# Designing a nanobody against a HicA family toxin

The surface covered by this nanobody spanned a helix, parts of the strands and several loops of its target, a HicA family toxin from a type II toxin-antitoxin system of Bacillales. All structures and outcomes here were computed rather than measured, so the effects on binding may be mistaken.

Target sequence: MGKVLKWRQVLKELRKNGFHPDPNHKKTDGSHNVWVHKETGRKVTVAPHHLGDDVPKGTLKSIERQSGLKF

Starting nanobody: QVQLVESGGGLVQTGDSLRLSCAASGRTDGIEFMGWFRQAPGKERELVAAIVLFNGITYYADFAKGRFTISRDNAKNMLYLRMSSLKPEDTAVYYCAAYRIPDDDSEPWNTLYWGQGTQVTVSS

Backbone model:
């Protein structure tokens, strides 16, 4: 049983922790975005359709793994 | 609906300096970063420099490091690119860009907006 967060909440937390959309990333299919932390070089893949959508449990775990954050 | 209007391009000589400006208007809330890209004839559009709005972190392409400076005037919604030590290989159309994440569900996610571009030509 994991918590359910909205993309708005996840992106807000990523920003607070120094992640932002990667200006160097070129989208190949339009559904994937990469966020980056400049100092650590960590990259996080995000794929929202709308900010109000739920983040699937598996996706949230992947974001935690990639970012090093706990939501 | 972000409108971006570039200015400041022109014909200059090798070694000259030039400052590009970009005026942003419209729905400017939610912009995550702004940047300058360039495209030479027959080449793909490439990042020159970017600035992250909420924390001021900057990125530069390798060819721009030490020669170009990106800056922003938040009060005027202006983005600048100061270019120095210009070379013929810097000849390109320079585009202002804004990456916006809409706050409502009526717009597509992660929209990148472009200006019309301003030509920079560097003669030898």
């Amino acid at each position: 049983m994991g918590k359910v967060l909205k993309w708005r909440q996840v992106l807000k937390e990523l920003r607070k922790n120094g992640f932002h959309p990667d200006p160097n990333h070129k989208k190949t299919d339009g559904s994937h975005n990469v966020w980056v932390h400049k100092e650590t070089g960590r990259k996080v893949t995000v794929a929202p359709h709308h900010l109000g959508d739920d983040v699937p449990k598996g996706t949230l775990k992947s974001i935690e793994r990639q970012s090093g954050l706990k939501f | 609906q972000v409108q971006l209007v570039e200015s400041g391009g022109g014909l200059v000589q090798t070694g000259d300096s030039l400052r590009l400006s970009c005026a942003a208007s419209g729905r400017t809330d939610g912009i995550e970063f702004m940047g300058w890209f360039r495209q030479a004839p027959g080449k793909e559009r490439e990042l020159v420099a970017a600035i992250v709005l909420f924390n001021g972190i900057t990125y530069y392409a390798d060819f721009a490091k030490g020669r170009f400076t990106i800056s922003r005037d938040n009060a005027k919604n202006m983005l600048y690119l100061r270019m120095s030590s210009l070379k013929p290989e810097d000849t390109a159309v320079y585009y202002c860009a804004a990456y916006r994440i809409p706050d409502d569900d009526s717009e597509p996610w992660n929209t990148l907006y472009w200006g019309q571009g301003t030509q920079v030509t560097v003669s030898s």

Numbering runs sequentially along each chain, without an antibody scheme. On the target, the helix supplied Arg8, Leu11 and Arg15, the strands Asn33 and Trp35, and the loops His20, Pro21, Pro23, Lys38, Pro48 and Leu51. Basic side chains thus lay among rings and other nonpolar groups, met mainly by the nanobody's three binding loops, CDR1 to CDR3. Each candidate was built from, and compared with, the best design so far, called the current lead. All replacements were in the binder.

## 1. I57V

I57V left predicted binding essentially unchanged. In CDR2, Ile57 had rested against target Lys38, and the smaller valine did the same, suggesting that the extra carbon mattered little. Elsewhere, binder Glu44 lost its salt bridge to target Lys26 and binder Asn110 its hydrogen bond to target Lys27, without evident cost. The starting design remained the current lead.

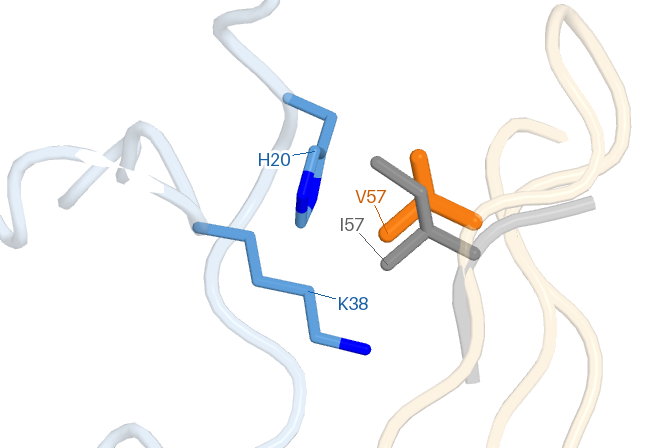
I57V is shown beside target His20 and Lys38, with the old side chain gray, the new one orange and the target's residues blue. These views use one predicted model apiece and draw its polar contacts as dashes; a bond that most other predictions lack is treated as absent in the text.

## 2. E32D

E32D was predicted to impair binding. Like glutamate, aspartate at this CDR1 position formed a salt bridge with target Arg15 and touched Pro21. Binder Asn110 lost its bond to target Lys27, but that had seemed harmless with I57V, so the contacts did not explain the result. The shorter acid may have reached Arg15 less comfortably. Glu32 stayed.

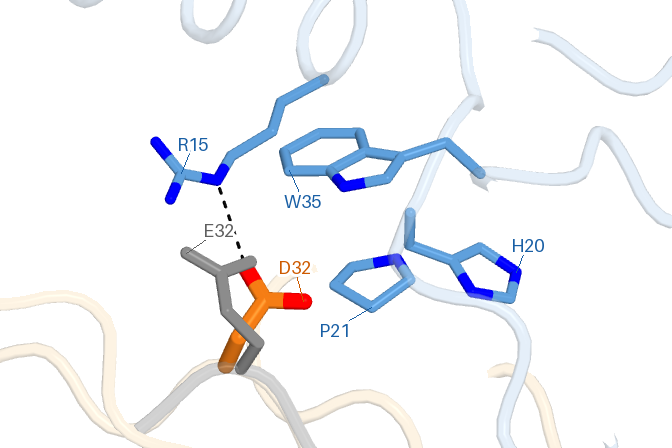
E32D is shown with target Arg15, His20, Pro21 and Trp35.

## 3. L112E

L112E brought a predicted gain. Leu112 in CDR3 had made no lasting contact, whereas glutamate lay against target His32 and hydrogen-bonded to it. Binder Tyr99 also settled against His32, moving its hydrogen bond from target Asn33 to the His32 backbone. Binder Ile101 let go of target Leu51, and binder Asp103 lost its backbone bond to target Arg8. The new polar pairing apparently outweighed these losses, and this candidate became the current lead.

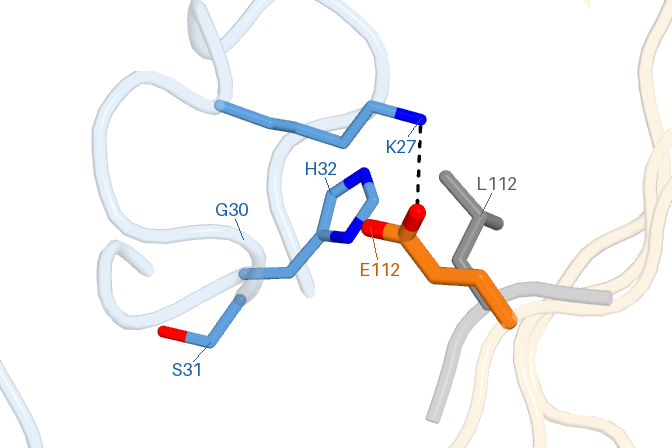
L112E is shown with target Lys27, Gly30, Ser31 and His32.

## 4. I101F

With I101F came a large predicted loss. Ile101 in CDR3 had leaned on target Trp35, but the phenylalanine candidate could not be placed reliably on the target. Both side chains are hydrophobic, so shape was the likely problem: a broad, rigid ring may not fit where a branched chain did. Ile101 was retained.

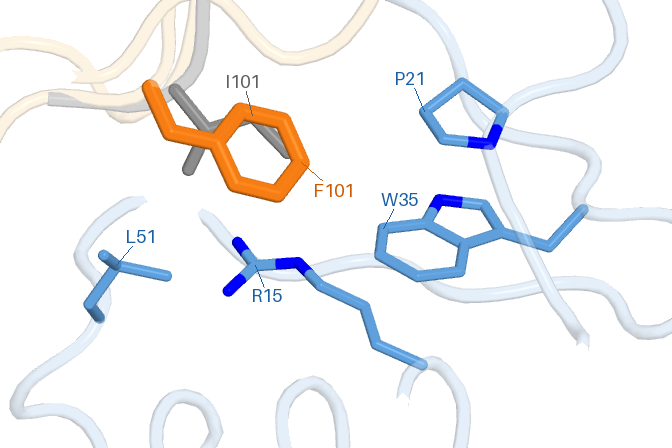
I101F is shown among target Arg15, Pro21, Trp35 and Leu51.

## 5. T58K/Y99G/E112D

T58K/Y99G/E112D was predicted to impair binding severely. In the current lead, the backbone of Thr58 in CDR2 bonded to target Lys38, Tyr99 touched Pro21 and His32, and Glu112 bonded to His32. No dependable complex emerged for the candidate. Glycine removed an entire ring, lysine added positive charge near a target lysine, and aspartate shortened the reach toward His32. Any of these could have contributed, and none was kept.

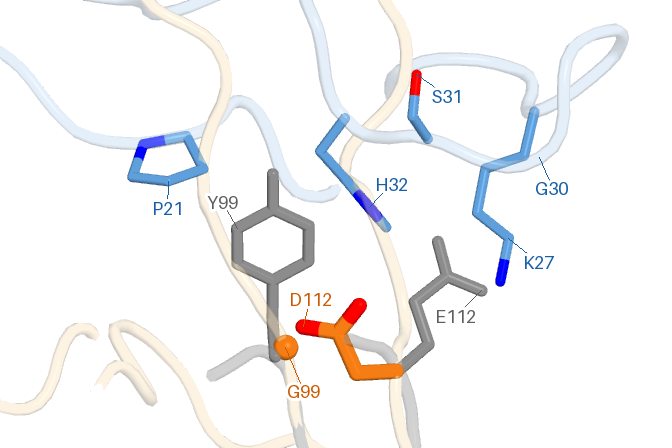
Y99G and E112D are laid onto the earlier design's pose, near target Pro21, Lys27 and His32.

## 6. Y99W/D105G

A large predicted loss followed Y99W/D105G, and the pair was discarded. Tyr99 had sat against target Pro21 and His32, while Asp105, also in CDR3, had formed a salt bridge with Arg8 and a hydrogen bond to the Gly52 backbone. The candidate's position on the target was uncertain. Tryptophan may have crowded its site, or glycine may have removed useful charge and loosened the loop.

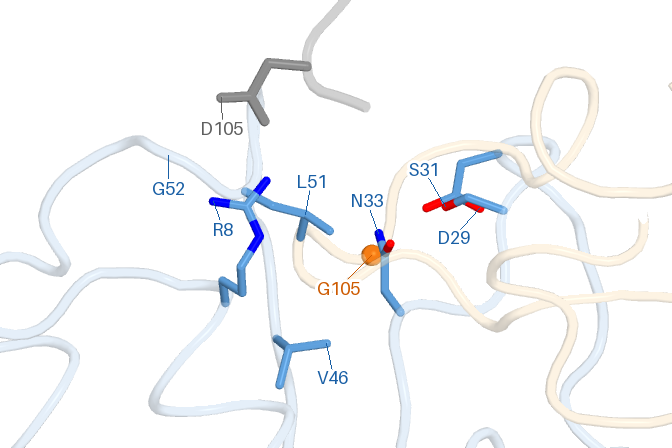
D105G is laid onto the earlier design's pose, near target Arg8, Leu51 and Gly52.

## 7. D105Y/E112H

D105Y/E112H was predicted to impair binding. Tyr105 lay against target Leu51 and Gly52 but gave up the aspartate's salt bridge and hydrogen bond. His112 touched target Lys27 instead of bonding to His32. Binder Ile101 and Asp103 recovered their earlier contacts, while binder Trp109 lost a hydrogen bond to the backbone of target Pro48. Removing both acids beside a basic surface plausibly cost more than the new packing returned. The current lead stood.

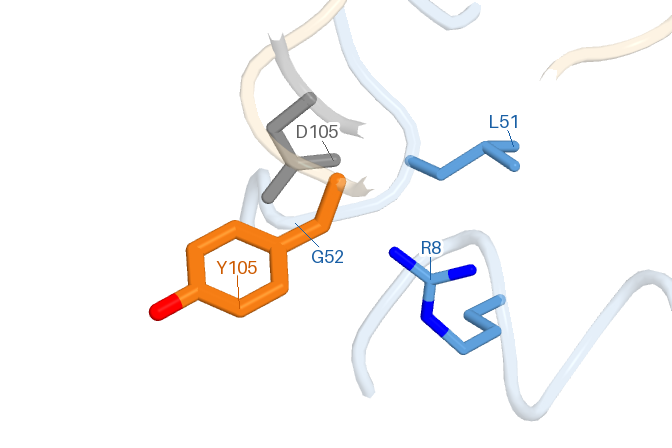
D105Y is shown with target Arg8, Leu51 and Gly52.

## 8. F54R/Y99F/E112Y

F54R/Y99F/E112Y was predicted to improve binding. In CDR2, Phe54 had only grazed target Arg15, whereas arginine lay against it and hydrogen-bonded to its backbone. Phe99 kept the contact with target Pro21 but left His32, as did Tyr112, which merely brushed Pro23. Binder Ile57 gained contact with target His20, and binder Asn110 touched and bonded to target Asn33, while binder Trp109 lost contact with target His49.

The pairing with His32 was evidently dispensable, although this comparison alone could not apportion the credit. All three replacements entered the current lead.

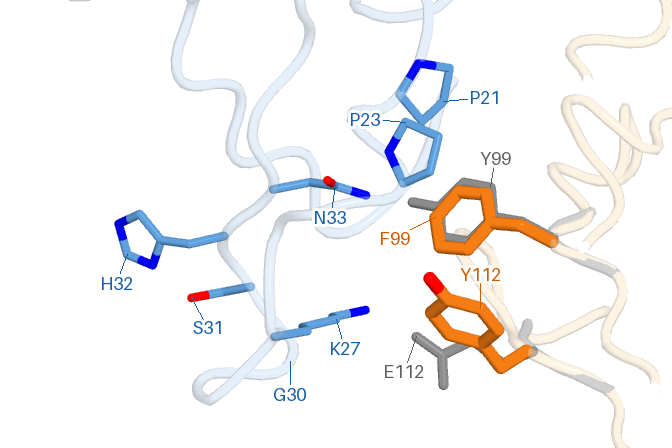
Y99F and E112Y are shown with target Pro21, Pro23, His32 and Asn33.

## 9. F33L/F99G

For F33L/F99G, the predicted loss was large. Phe33 in CDR1 had covered target Pro21 and Pro23, and Phe99 had also met Pro21. Without them, no trustworthy arrangement of the complex was found. Aromatic faces pack well against proline rings, so removing both probably stripped this patch of its cover, though their separate shares were unknown. Both phenylalanines stayed.

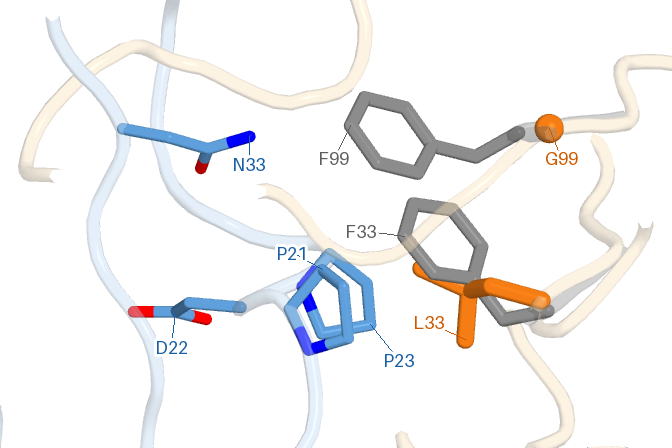
F33L and F99G are laid onto the earlier design's pose, near target Pro21, Asp22, Pro23 and Asn33.

## 10. E32A/A50F/D105K

E32A/A50F/D105K was predicted to impair binding greatly. Glu32 had paired with target Arg15, Ala50 in CDR2 had touched Pro23, and Asp105 now met His50 and the Leu51 backbone. The candidate had no well-defined placement. Alanine could not keep the salt bridge, phenylalanine may have overfilled the space beside Pro23, and lysine reversed a charge near target Arg8. These possible causes could not be separated, and the set was dropped.

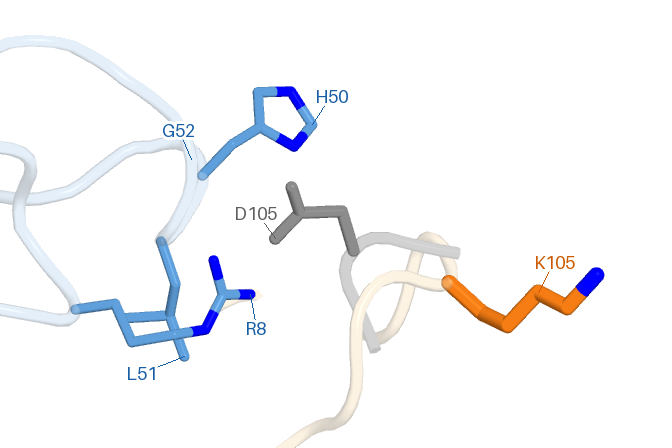
D105K is laid onto the earlier design's pose, near target Arg8, His50, Leu51 and Gly52.

## 11. R54W/Y59W/F99M

R54W/Y59W/F99M gave a predicted loss and was set aside. Trp54 spread over target Arg15, Phe19 and His20 but lacked the arginine's backbone hydrogen bond. In CDR2, Trp59 preserved the tyrosine's bond to His20 and its contacts with His20, Pro23 and Lys38, and added Val36. Met99 still touched Pro21. Meanwhile, binder Ile57 left target His20 and binder Asn110 left target Asn33. Broader contact from larger rings did not guarantee a better fit.

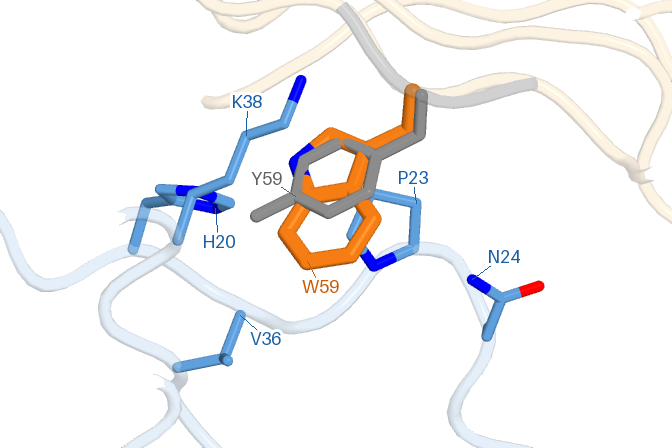
Y59W is shown with target His20, Pro23, Val36 and Lys38.

## 12. G56D

G56D made no appreciable difference to predicted binding. Neither glycine nor aspartate at this CDR2 position held a contact with the target. An added negative charge seemed to offer little without a nearby partner, even against a basic protein. The current lead kept Gly56.

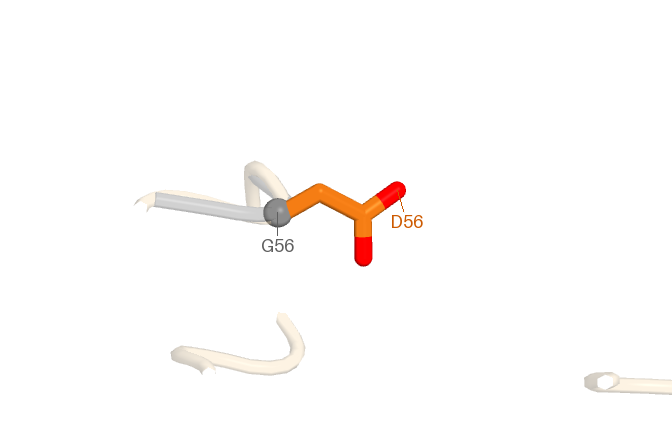
G56D is shown with no target residue close enough to be drawn.

## 13. L53T

Predicted binding stayed about level with L53T. This CDR2 position made no sustained contact as either leucine or threonine, which probably explained its tolerance of a smaller, more polar side chain. The current lead was unchanged.

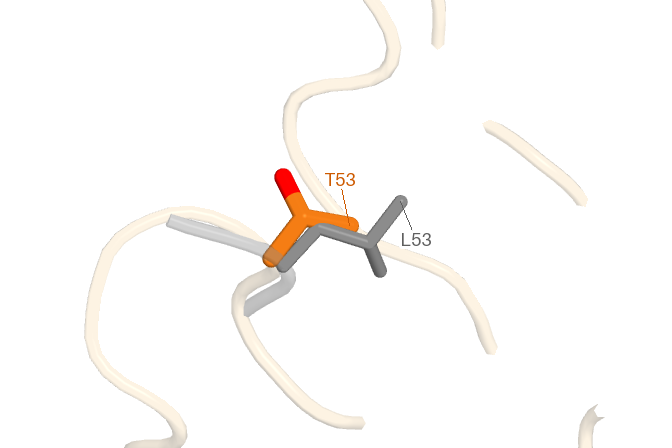
L53T is shown, with the target's residues too distant to appear.

## 14. R54F

The reversion R54F was predicted to impair binding. Phenylalanine only skimmed target Arg15 and could not reproduce the hydrogen bond to its backbone. Binder Ile57 and Asn110 also lost their packing against target His20 and Asn33, respectively. This single replacement showed that Arg54 contributed to the current lead, and it stayed. Despite the like charges, its long, flexible chain apparently let it lie along Arg15 and reach the backbone.

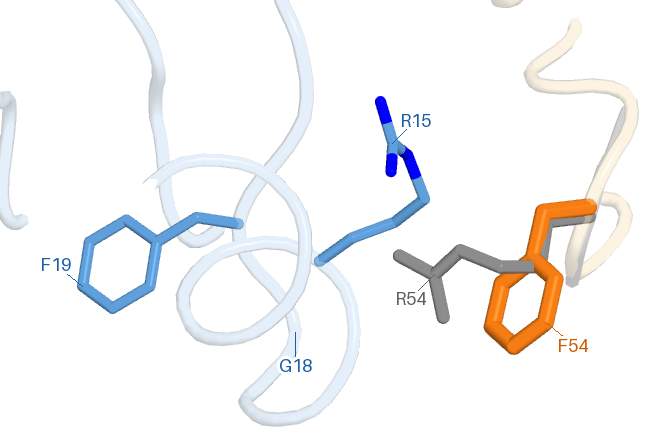
R54F is shown with target Arg15, Gly18 and Phe19.

## 15. R54Y/Y59K/I101K

R54Y/Y59K/I101K produced a large predicted loss. Arg54 had engaged target Arg15, Tyr59 had spanned His20, Pro23 and Lys38, and Ile101 had met Trp35. The candidate could not be positioned with any certainty. Its lysines put positive charge at packed sites on an already basic target, a plausible penalty on top of losing Arg54. None of the replacements was carried forward.

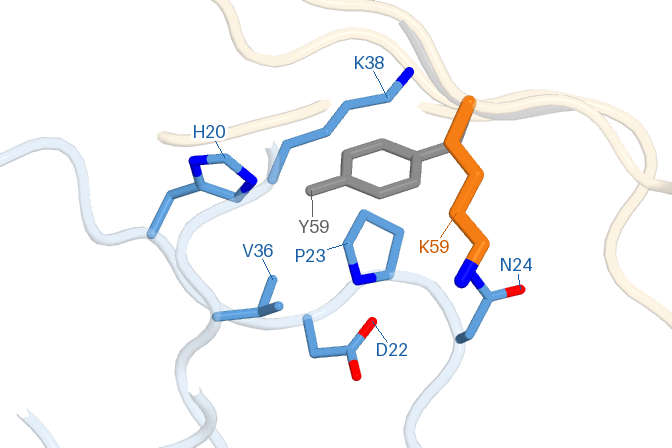
Y59K is laid onto the earlier design's pose, near target His20, Pro23 and Lys38.

## 16. Y59L

On its own, Y59L was predicted to impair binding sharply. Leucine retained only the contact with target Pro23, losing the hydrogen bond to His20 and the packing against His20 and Lys38. Nearby, binder Ile57 left His20 and binder Thr58 lost its backbone bond to Lys38. Binder Asp105 traded its bond to the target's Leu51 backbone for contact with Gly52. Tyr59 was kept, since its ring and hydrogen-bonding group seemed to steady this whole stretch of CDR2.

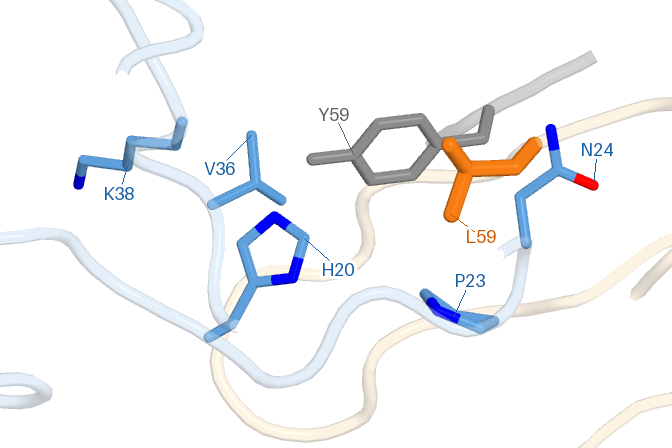
Y59L is shown with target His20, Pro23, Val36 and Lys38.

## 17. L53T/N110S

L53T/N110S yielded a predicted gain and became the current lead. Thr53, like leucine, stayed clear of the target. Asn110 in CDR3 had touched and bonded to target Asn33 and made a backbone bond to Lys27, whereas serine held no steady contact. Binder Asp105 also lost its bond to the target's Leu51 backbone.

Because L53T alone had been neutral, N110S was the likelier source, perhaps together with Thr53. The lost contacts did not explain the improvement, though a smaller residue may have let CDR3 settle more easily.

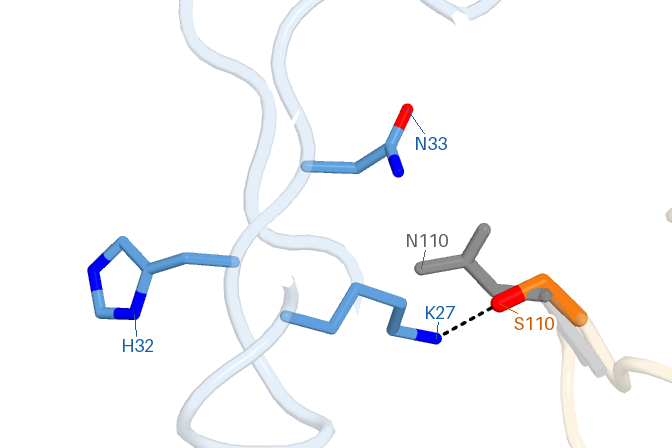
N110S is shown with target Lys27, His32 and Asn33.

## What the predictions favored

The best design overall carried L53T/F54R/Y99F/N110S/L112Y. It showed a large predicted gain over the start, with a confidently modelled interface.

Final nanobody: QVQLVESGGGLVQTGDSLRLSCAASGRTDGIEFMGWFRQAPGKERELVAAIVTRNGITYYADFAKGRFTISRDNAKNMLYLRMSSLKPEDTAVYYCAAFRIPDDDSEPWSTYYWGQGTQVTVSS

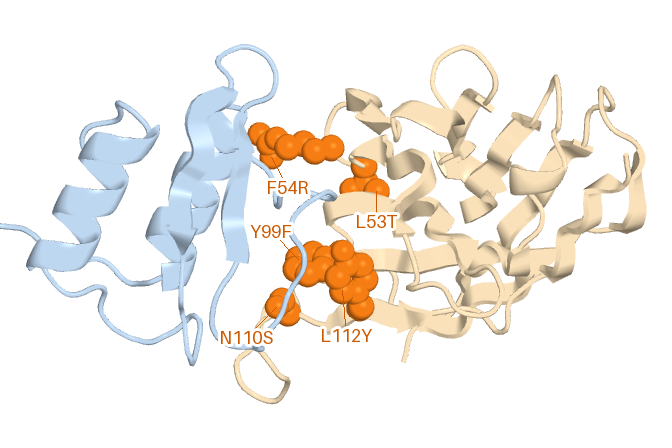
The whole final complex is shown with the target pale blue, the binder pale orange and the side chains that differ from the start as orange spheres.

The predictions favored aromatic cover for the target's loop from His20 to Pro23. Binder Tyr59 had the clearest support, combining a ring with a hydrogen bond to His20. Binder Phe33 and Phe99 met the prolines, with Leu47, Ala50, Val52 and Ile57 filling in around the loop. Binder Ile101 suited target Trp35 far better than phenylalanine did. Binder Trp109, never replaced, spanned target Leu11, Asn33, Pro48 and Leu51.

At the target's helix, the preferred design paired binder Glu32 with Arg15 and binder Asp105 with Arg8, with glutamate favored over aspartate at position 32. Arginine was favored over phenylalanine at binder position 54, although in the final complex it rested against Arg15 without the earlier backbone bond. Binder positions 53, 56 and 57 tolerated the replacements tried, and positions 110 and 112 needed no firm contact.

The predictions argued against leucine at binder position 59 and phenylalanine at 101. Less directly, because the replacements came in groups, they discouraged glycine at 99, removing the acid at 105, and placing lysines against this basic surface.